Engineer: The target is the XisI protein from a Nostoc cyanobacterium, possibly just one domain of it. The starting design is an 82-residue minibinder.

Target sequence: MDRVDRYRQNVRDFLENFAADDPEAQLIFDNERDRYLVMHNGWRGEYRIYGCAMQLDLIEGKVWIQHNSTEIFIDRELIGRGVAPQDIVLGFRSPSVRERLAAALLKDVGNKP

Starting binder: MKRFRIFLGRDLPDGSTTIALVSGSTIERALAILDRGEIPIPPELAAAVKRAVASVDPDYEGKVPFELDGVRYVVLIERVRR

Folding the sequences together gives this model.
């Protein structure tokens, strides 16, 4: 199984595990476009319930965290499942913020063997 | 094992829709997510939600209506059950 196929499986497994004990969570996986979502879509009496709990994308061999409305540290969960830290992108941050975070990571690695 | 889902919505005459969804192990932890950059709502609305639910019990389930600048909202707090 190549690296990107492993990442697809890691993403699906993480989201399935998150949703496993929640019958209201809807897993929406588009394997062709590499878009993986956990959605809520329903009603509580007269109140419309519509929202995304999490969205993960695969783009150019990397896992993008596009949305996270949970207290879970998705990056840490993905790393624990075998996704390399350099292959995780905080898609909910602007490009300039992502560049600053990447520079800070390189500085930390360069300070220690 | 307690897990909460919290929905923020407009409180309209024929129902509401979700503006934001957050979840966490406690009500306070779920509400703290509203301050994170991942959740695209105005900071003043996030603060109003926290004020509206400031005195609910830790195990509260139900709705908490409030107003901000003449607009009616509702917070729906529910527990996730296995």
């Amino acid at each position: 199984m190549d690296r990107v196929d492993r990442y697809r499986q890691n993403v699906r497994d993480f989201l399935e595990n998150f949703a496993a004990d929640d019958p209201e969570a809807q897993l929406i996986f588009d394997n062709e476009r590499d878009r993986y979502l956990v959605m809520h879509n329903g009603w509580r009496g007269e109140y419309r319930i519509y929202g995304c709990a999490m969205q993960l994308d695969l783009i150019e061999g990397k896992v993008w965290i596009q949305h996270n409305s949970t207290e879970i540290f998705i990056d840490r969960e993905l790393i624990g499942r075998g996704v390399a830290p350099q292959d995780i992108v905080l898609g909910f941050r602007s490009p300039s913020v992502r560049e600053r975070l990447a520079a800070a990571l390189l500085k930390d690695v360069g300070n220690k063997p | 094992m307690k897990r909460f889902r919290i929905f923020l919505g407009r409180d309209l005459p024929d129902g509401s829709t979700t503006i934001a969804l957050v979840s966490g192990s406690t009500i306070e932890r779920a509400l703290a997510i509203l301050d994170r950059g991942e959740i695209p709502i105005p900071p003043e609305l996030a603060a109003a939600v926290k004020r509206a639910v400031a005195s609910v019990d830790p195990d509260y389930e139900g709705k908490v209506p409030f107003e901000l600048d003449g607009v009616r909202y509702v917070v729906l707090i529910e527990r996730v059950r296995r």

Where does the binder sit?

Analyst: Across the target's strands, around H40, R44, Y47 to A53 and N68, and against loops bearing D21, D22, S69 to E71 and F92. All structures and binding outcomes here are predictions, with no measured affinities behind them. Every mutation is in the binder, and each mutant is made from and compared with the incumbent, the best design so far.

Engineer: What would you expect from R3Y?

Analyst: Roughly unchanged binding, so the starting design stays. The binder's R3, in a loop, has no consistent partner. Tyrosine rests against the target's F18, but this aromatic contact apparently adds little.

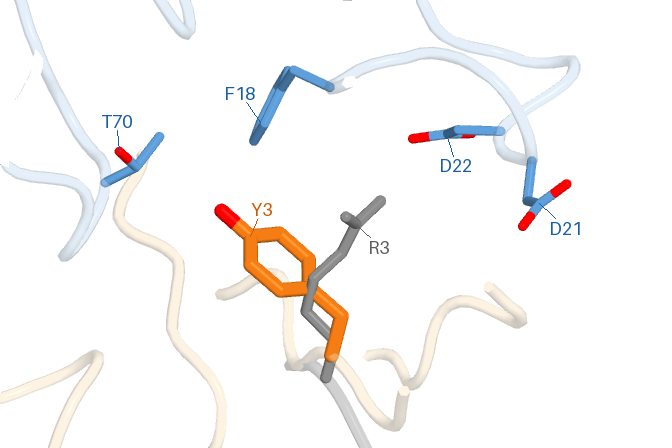
R3Y near target F18, D21, D22 and T70, with the old side chain gray, the new one orange and target residues blue. The close-ups each come from a single predicted structure, whose polar contacts are dashed; the text follows the consensus of the predictions, so the two can differ.

Engineer: Should V80Y be considered a gain-of-binding mutant?

Analyst: No, it is predicted to lose binding and is dropped. Valine and tyrosine at this loop position both lie against the target's D22. A large ring may suit that acidic neighbor less well, but the contacts show no clear cause.

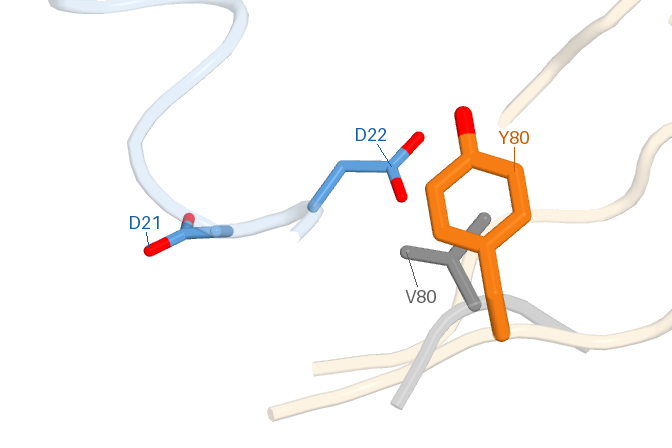
V80Y beside target D21 and D22.

Engineer: True or false: F7N+E78K strengthens binding.

Analyst: False; predicted binding is far weaker, and the pair is discarded. The binder's F7, on strand 1, covers target H40 and I49, while its E78, on strand 4, forms a salt bridge with target R44. The mutant cannot be placed reliably on the target. Losing the ring and reversing the charge opposite an arginine are both plausible causes, and they can't be separated here.

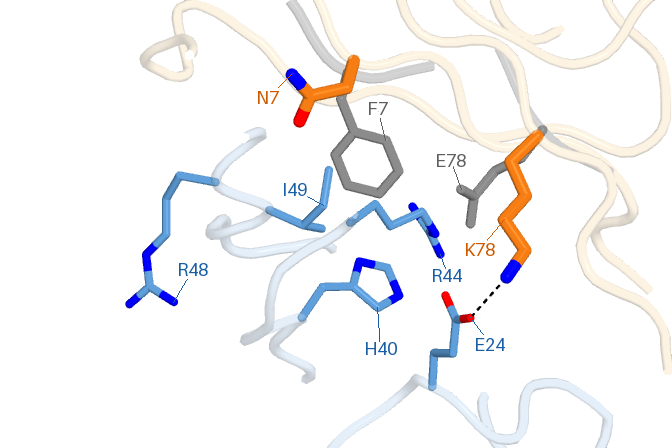
F7N+E78K with target E24, H40, R44, R48 and I49.

Engineer: How does F7D+E38A stack up against the incumbent?

Analyst: Behind it in predicted binding, so neither is kept. Aspartate 7 touches target Y47 and I49 and makes a backbone hydrogen bond to Y47, but leaves H40. Alanine 38 gives up the glutamate's contact with target F92 and only grazes H67. The binder's S16 also loses its backbone bond to target E46. Either mutation could be responsible.

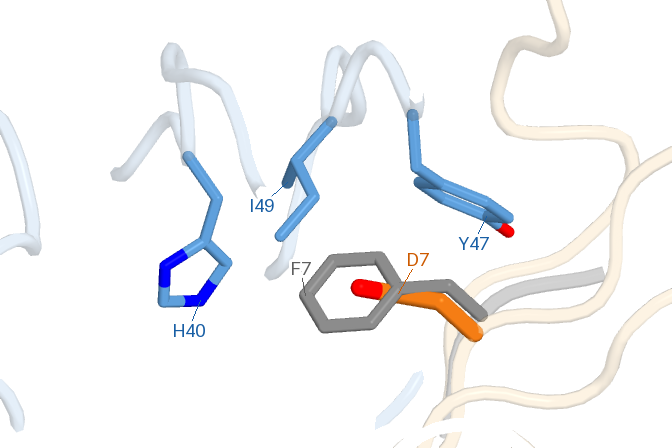
F7D with target H40, Y47 and I49.

Engineer: What would you expect from K63P?

Analyst: Stronger binding, probably, and it becomes the incumbent. On binder strand 3, lysine both hydrogen-bonds to target Y47 and lies against it. Proline keeps only the nonpolar contact, so the hydrogen bond looks dispensable. A compact, uncharged side chain may suit the tyrosine ring better than a long, charged one.

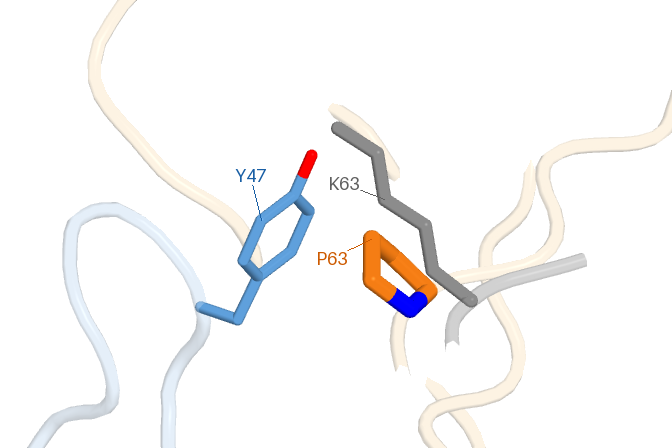
K63P beside target Y47.

Engineer: Does L76K count as a gain of binding?

Analyst: No, the prediction is a loss, and leucine stays. The incumbent's L76, on strand 4, nestles against target I49. Lysine instead lies against target R44, bringing like charges together. Trading a hydrophobic contact for a charged side chain probably accounts for the drop.

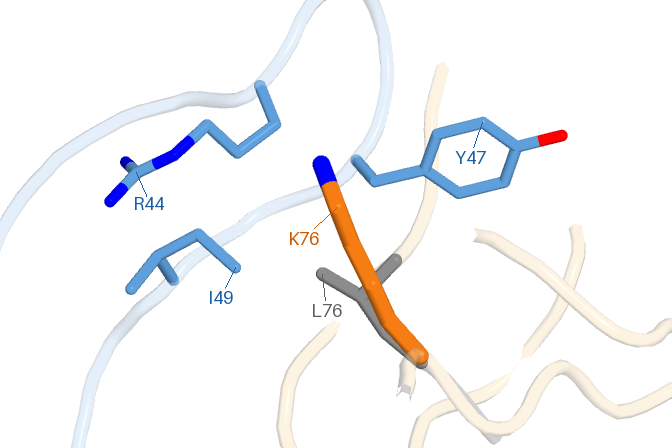
L76K with target R44, Y47 and I49.

Engineer: True or false: I33V strengthens binding.

Analyst: True, predicted binding improves, and valine is carried forward. Both residues sit on binder helix 1 against target S69, T70 and E71. Nearby, the binder's R36 trades a hydrogen bond to the target backbone at N68 for one at E71, and its L21 loses a backbone bond to target S69. The smaller side chain may let the helix settle better against this loop.

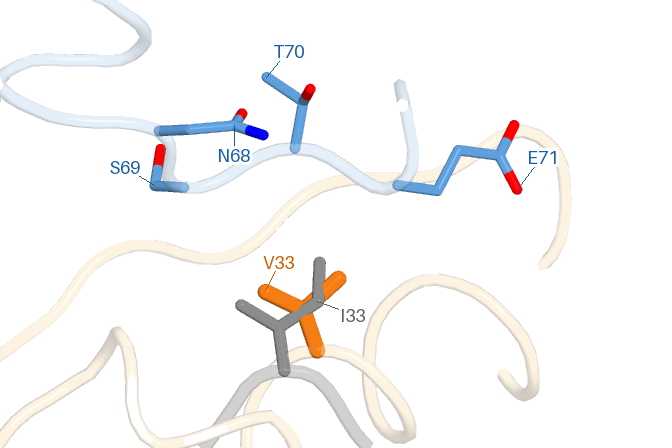
I33V with target N68, S69, T70 and E71.

Engineer: How does F7Y+D11E compare with the incumbent?

Analyst: It falls behind in predicted binding and is set aside. Tyrosine 7 keeps target I49 but loses H40. Glutamate 11, in a loop where aspartate had no regular partner, just brushes target Y47. The binder's L76 also shifts from target I49 to R44. Nonpolar contact may be poorer, but this mutant can't tell us which mutation matters.

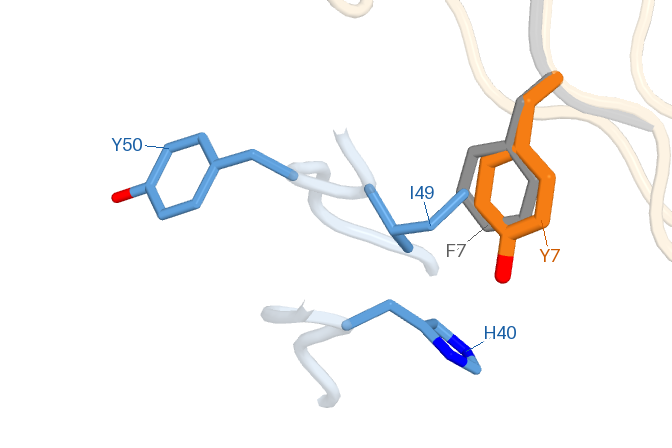
F7Y with target H40, I49 and Y50.

Engineer: What would you expect from G37F+V75A?

Analyst: Expect stronger binding; both join the incumbent. The binder's loop glycine hardly reaches target R93, whereas phenylalanine lies against both F92 and R93. An aromatic ring suits another ring and the flat face of an arginine. Position 75, on strand 4, stays clear of the target either way, though binder F7 gains target Y50 and binder L76 moves from target I49 to Y47. The new ring is the likelier cause, but it is never isolated.

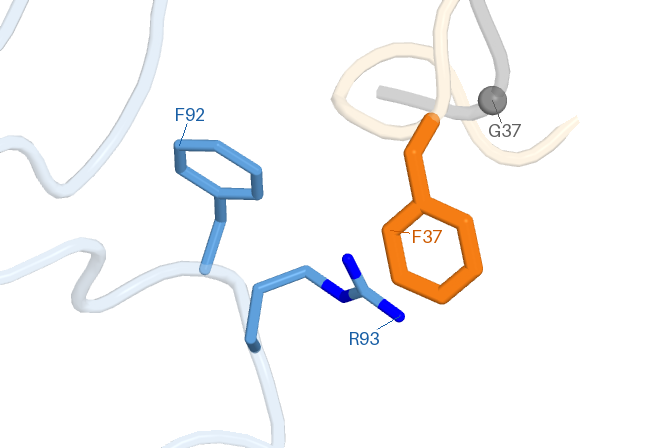
G37F with target F92 and R93.

Engineer: Is L21V+V33R a gain-of-binding mutant?

Analyst: No, it is predicted to lose a great deal of binding and is rejected. On binder strand 2, valine 21 still touches target G51 but no longer reaches A53. Arginine 33 hydrogen-bonds to the target backbone at N68 and T70, yet loses contact with S69, and the binder's R36 loses its bonds to the backbone of target T70 and E71. The new arginine may displace its neighbor while the valine leaves a gap; their shares are unknown.

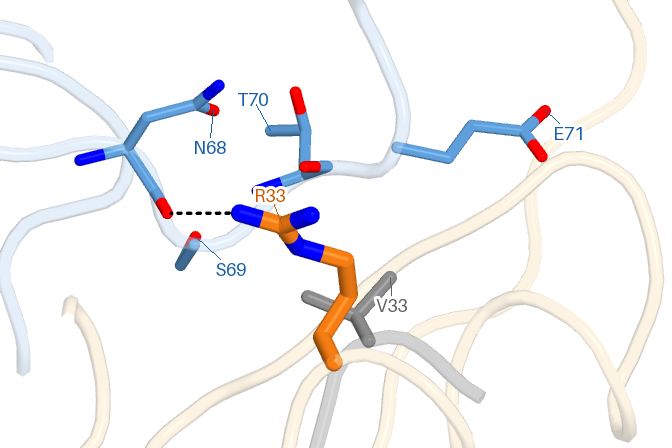
V33R with target N68, S69, T70 and E71.

Engineer: True or false: L76K+E78D strengthens binding.

Analyst: False; modelled binding gets weaker, and the incumbent stands. Lysine 76 keeps the contact with target Y47 and hydrogen-bonds to the backbone of R48, while the binder's T18 loses its own bond there. Aspartate 78, like glutamate, pairs with target R44 and sits near the like-charged E24. Since L76K also fares worse alone, the lysine is the main suspect.

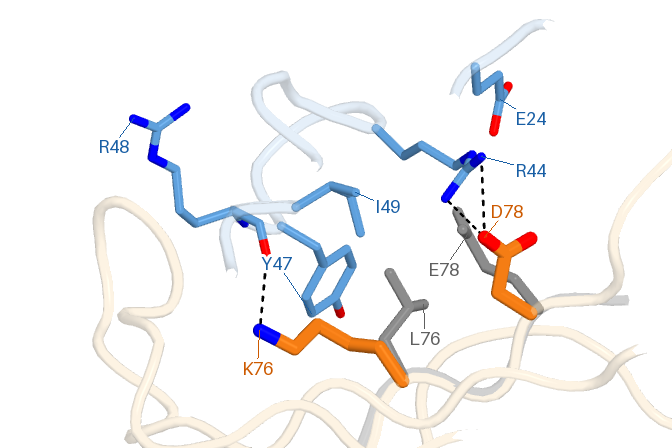
L76K+E78D with target E24, R44, Y47, R48 and I49.

Engineer: Where does S16A stand against the incumbent?

Analyst: Behind it in predicted binding, so serine stays. Alanine at this loop position keeps the backbone pairing with target E46 and the contact with Y47. But serine's side chain hydrogen-bonds to the backbone of target R48, and alanine can bond there only through its own backbone. Binder F7 also loses target Y50. The hydroxyl probably helps hold the loop in place.

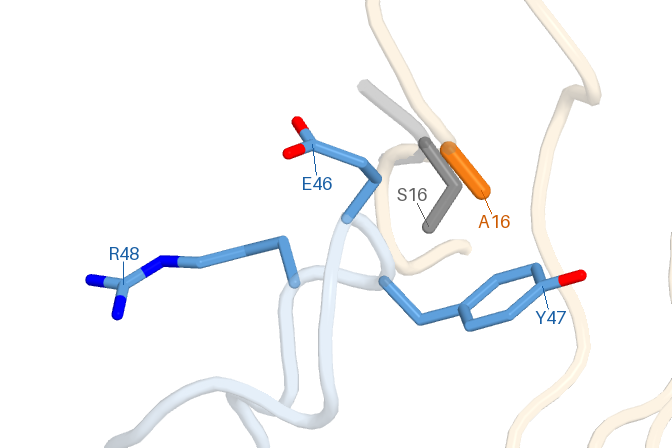
S16A with target E46, Y47 and R48.

Engineer: What would you expect from F7Y alone?

Analyst: Expect about the same binding; phenylalanine is retained. Tyrosine keeps the contacts with target H40, I49 and Y50 and adds a hydrogen bond to H40, which may only repay the cost of taking a hydroxyl out of water. This casts suspicion on D11E in the earlier pair, although the incumbent has changed since.

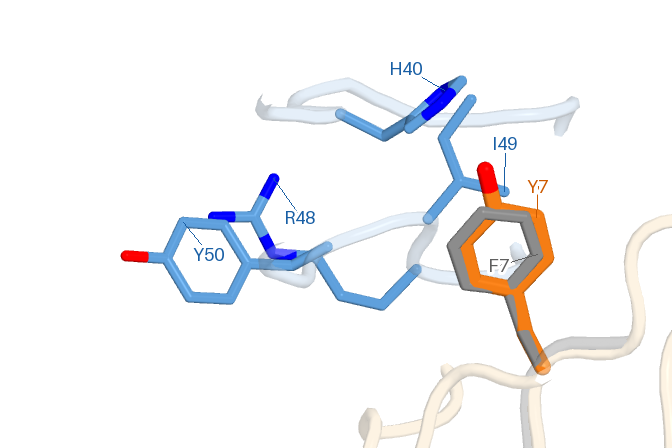
F7Y with target H40, R48, I49 and Y50.

Engineer: Should Y60F+R79E be considered a gain-of-binding mutant?

Analyst: Yes, it is predicted to gain binding and becomes the incumbent. Neither binder position, 60 in a loop or 79 on strand 4, touches the target consistently before or after. The visible change is a new salt bridge from binder R82 to target D21. The mutations may reposition the binder's tail, but that is an inference, and neither can take the credit alone.

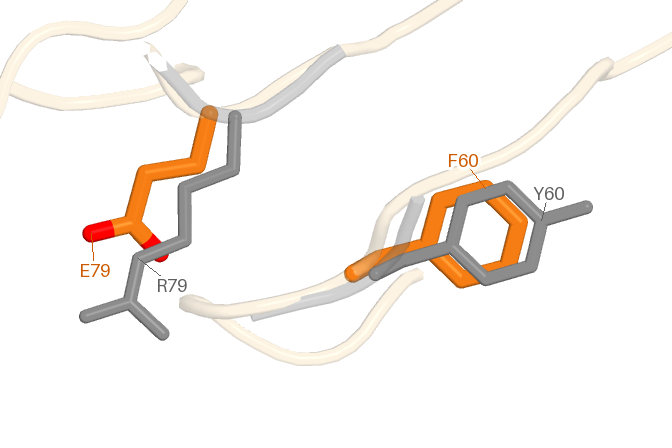
Y60F+R79E, with no target residue close enough to be drawn.

Engineer: True or false: L21F strengthens binding.

Analyst: False; predicted binding is essentially unchanged, and leucine remains. Phenylalanine keeps target G51 and A53, extends to H40, C52 and S69, and makes a backbone hydrogen bond to S69. There is evidently room for a ring, but the contacts don't explain why the wider coverage brings no gain.

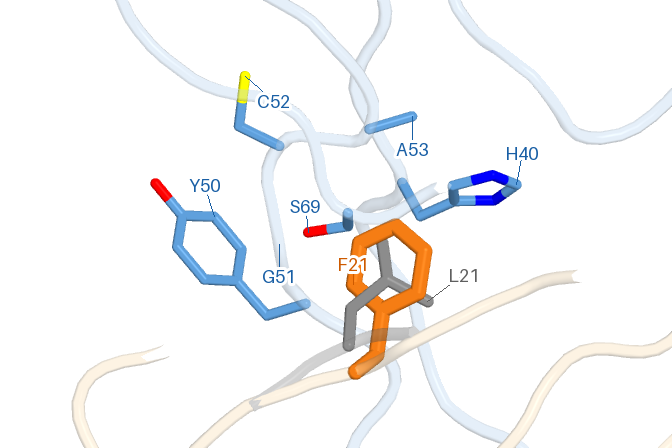
L21F with target H40, Y50, G51, C52, A53 and S69.

Engineer: How does P63M stack up against the incumbent?

Analyst: Roughly level in predicted binding, so proline stays. Methionine also lies against target Y47. The binder's F7 and G9 gain backbone hydrogen bonds to that tyrosine, while its S16 loses the bond to target R48. The earlier gain at 63 may therefore owe more to replacing lysine with something nonpolar than to proline's rigidity.

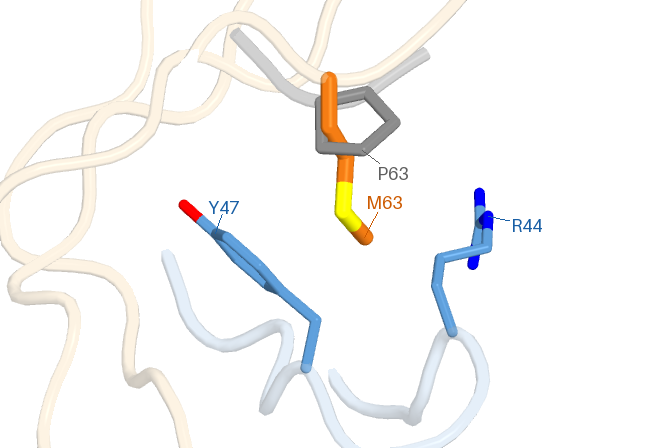
P63M with target R44 and Y47.

Engineer: What would you expect from F7R+P63A?

Analyst: Expect little change in binding, and neither is adopted. Arginine 7 leaves target H40, but lies along Y47 and I49 and hydrogen-bonds to the backbone of R48. Alanine 63 still touches target Y47, while the binder's S16 shifts from that residue to W43. Arginine's long carbon chain may partly stand in for the ring, though the two mutations could also offset each other.

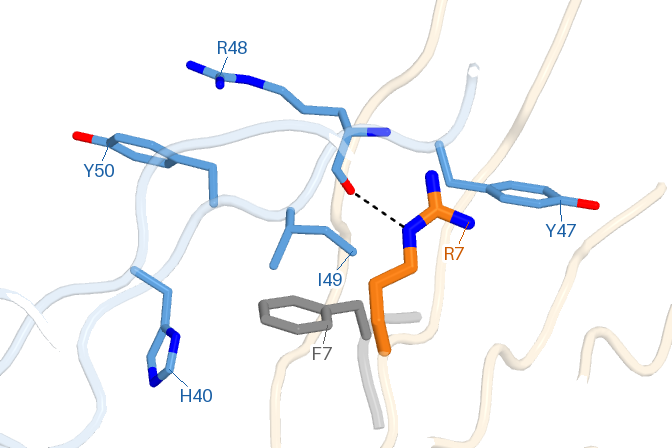
F7R with target H40, Y47, R48, I49 and Y50.

Engineer: Which design comes out best overall?

Analyst: The one carrying I33V+G37F+Y60F+K63P+V75A+R79E. Its predicted binding is far better than the starting design's, and its interface is modelled with confidence.

Final binder: MKRFRIFLGRDLPDGSTTIALVSGSTIERALAVLDRFEIPIPPELAAAVKRAVASVDPDFEGPVPFELDGVRYVALIEEVRR

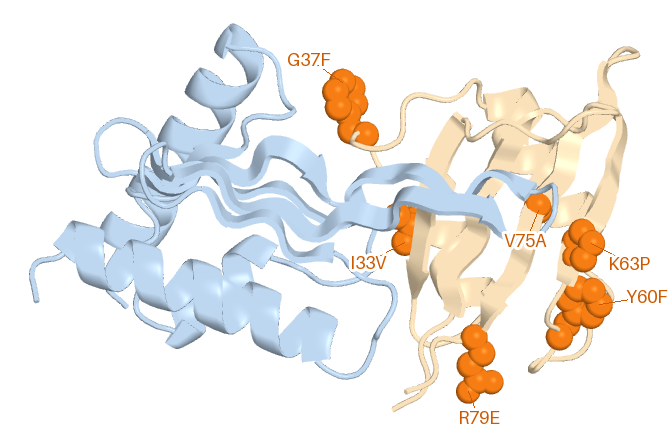
The final complex, with the target pale blue, the binder pale orange and side chains that differ from the start as orange spheres.

Engineer: So what does this target want from a binder?

Analyst: The predictions favor nonpolar cover for its strands, with hydrogen bonds along their edges. Binder position 7 covers target H40 and I49, with phenylalanine or tyrosine equally acceptable and arginine tolerated alongside P63A. Position 21 takes leucine or phenylalanine over target G51 and A53. Near target Y47, proline or methionine suits 63, and leucine suits 76 better than lysine.

The binder's S16 and T18 bond to the target backbone between E46 and Y50, and serine is favored over alanine at 16. Binder S23 and S25 hold the target's S69 to E71 loop, though neither is varied. Against that loop, valine is preferred to isoleucine at binder position 33, with R36 bonding alongside. Phenylalanine at 37, beside target R93, looks useful but arrives with a second mutation.

Charges are paired in the best model: binder R5 with target D22 and E24, R29 with E71, E78 with R44, and R82 with D21.

The predictions argue against lysine at binder positions 63 and 76, and tyrosine at 80. From paired mutants only, they also warn against asparagine or aspartate at 7, valine at 21, arginine at 33 and lysine at 78. Extra contacts alone, as with R3Y and L21F, need not improve predicted binding.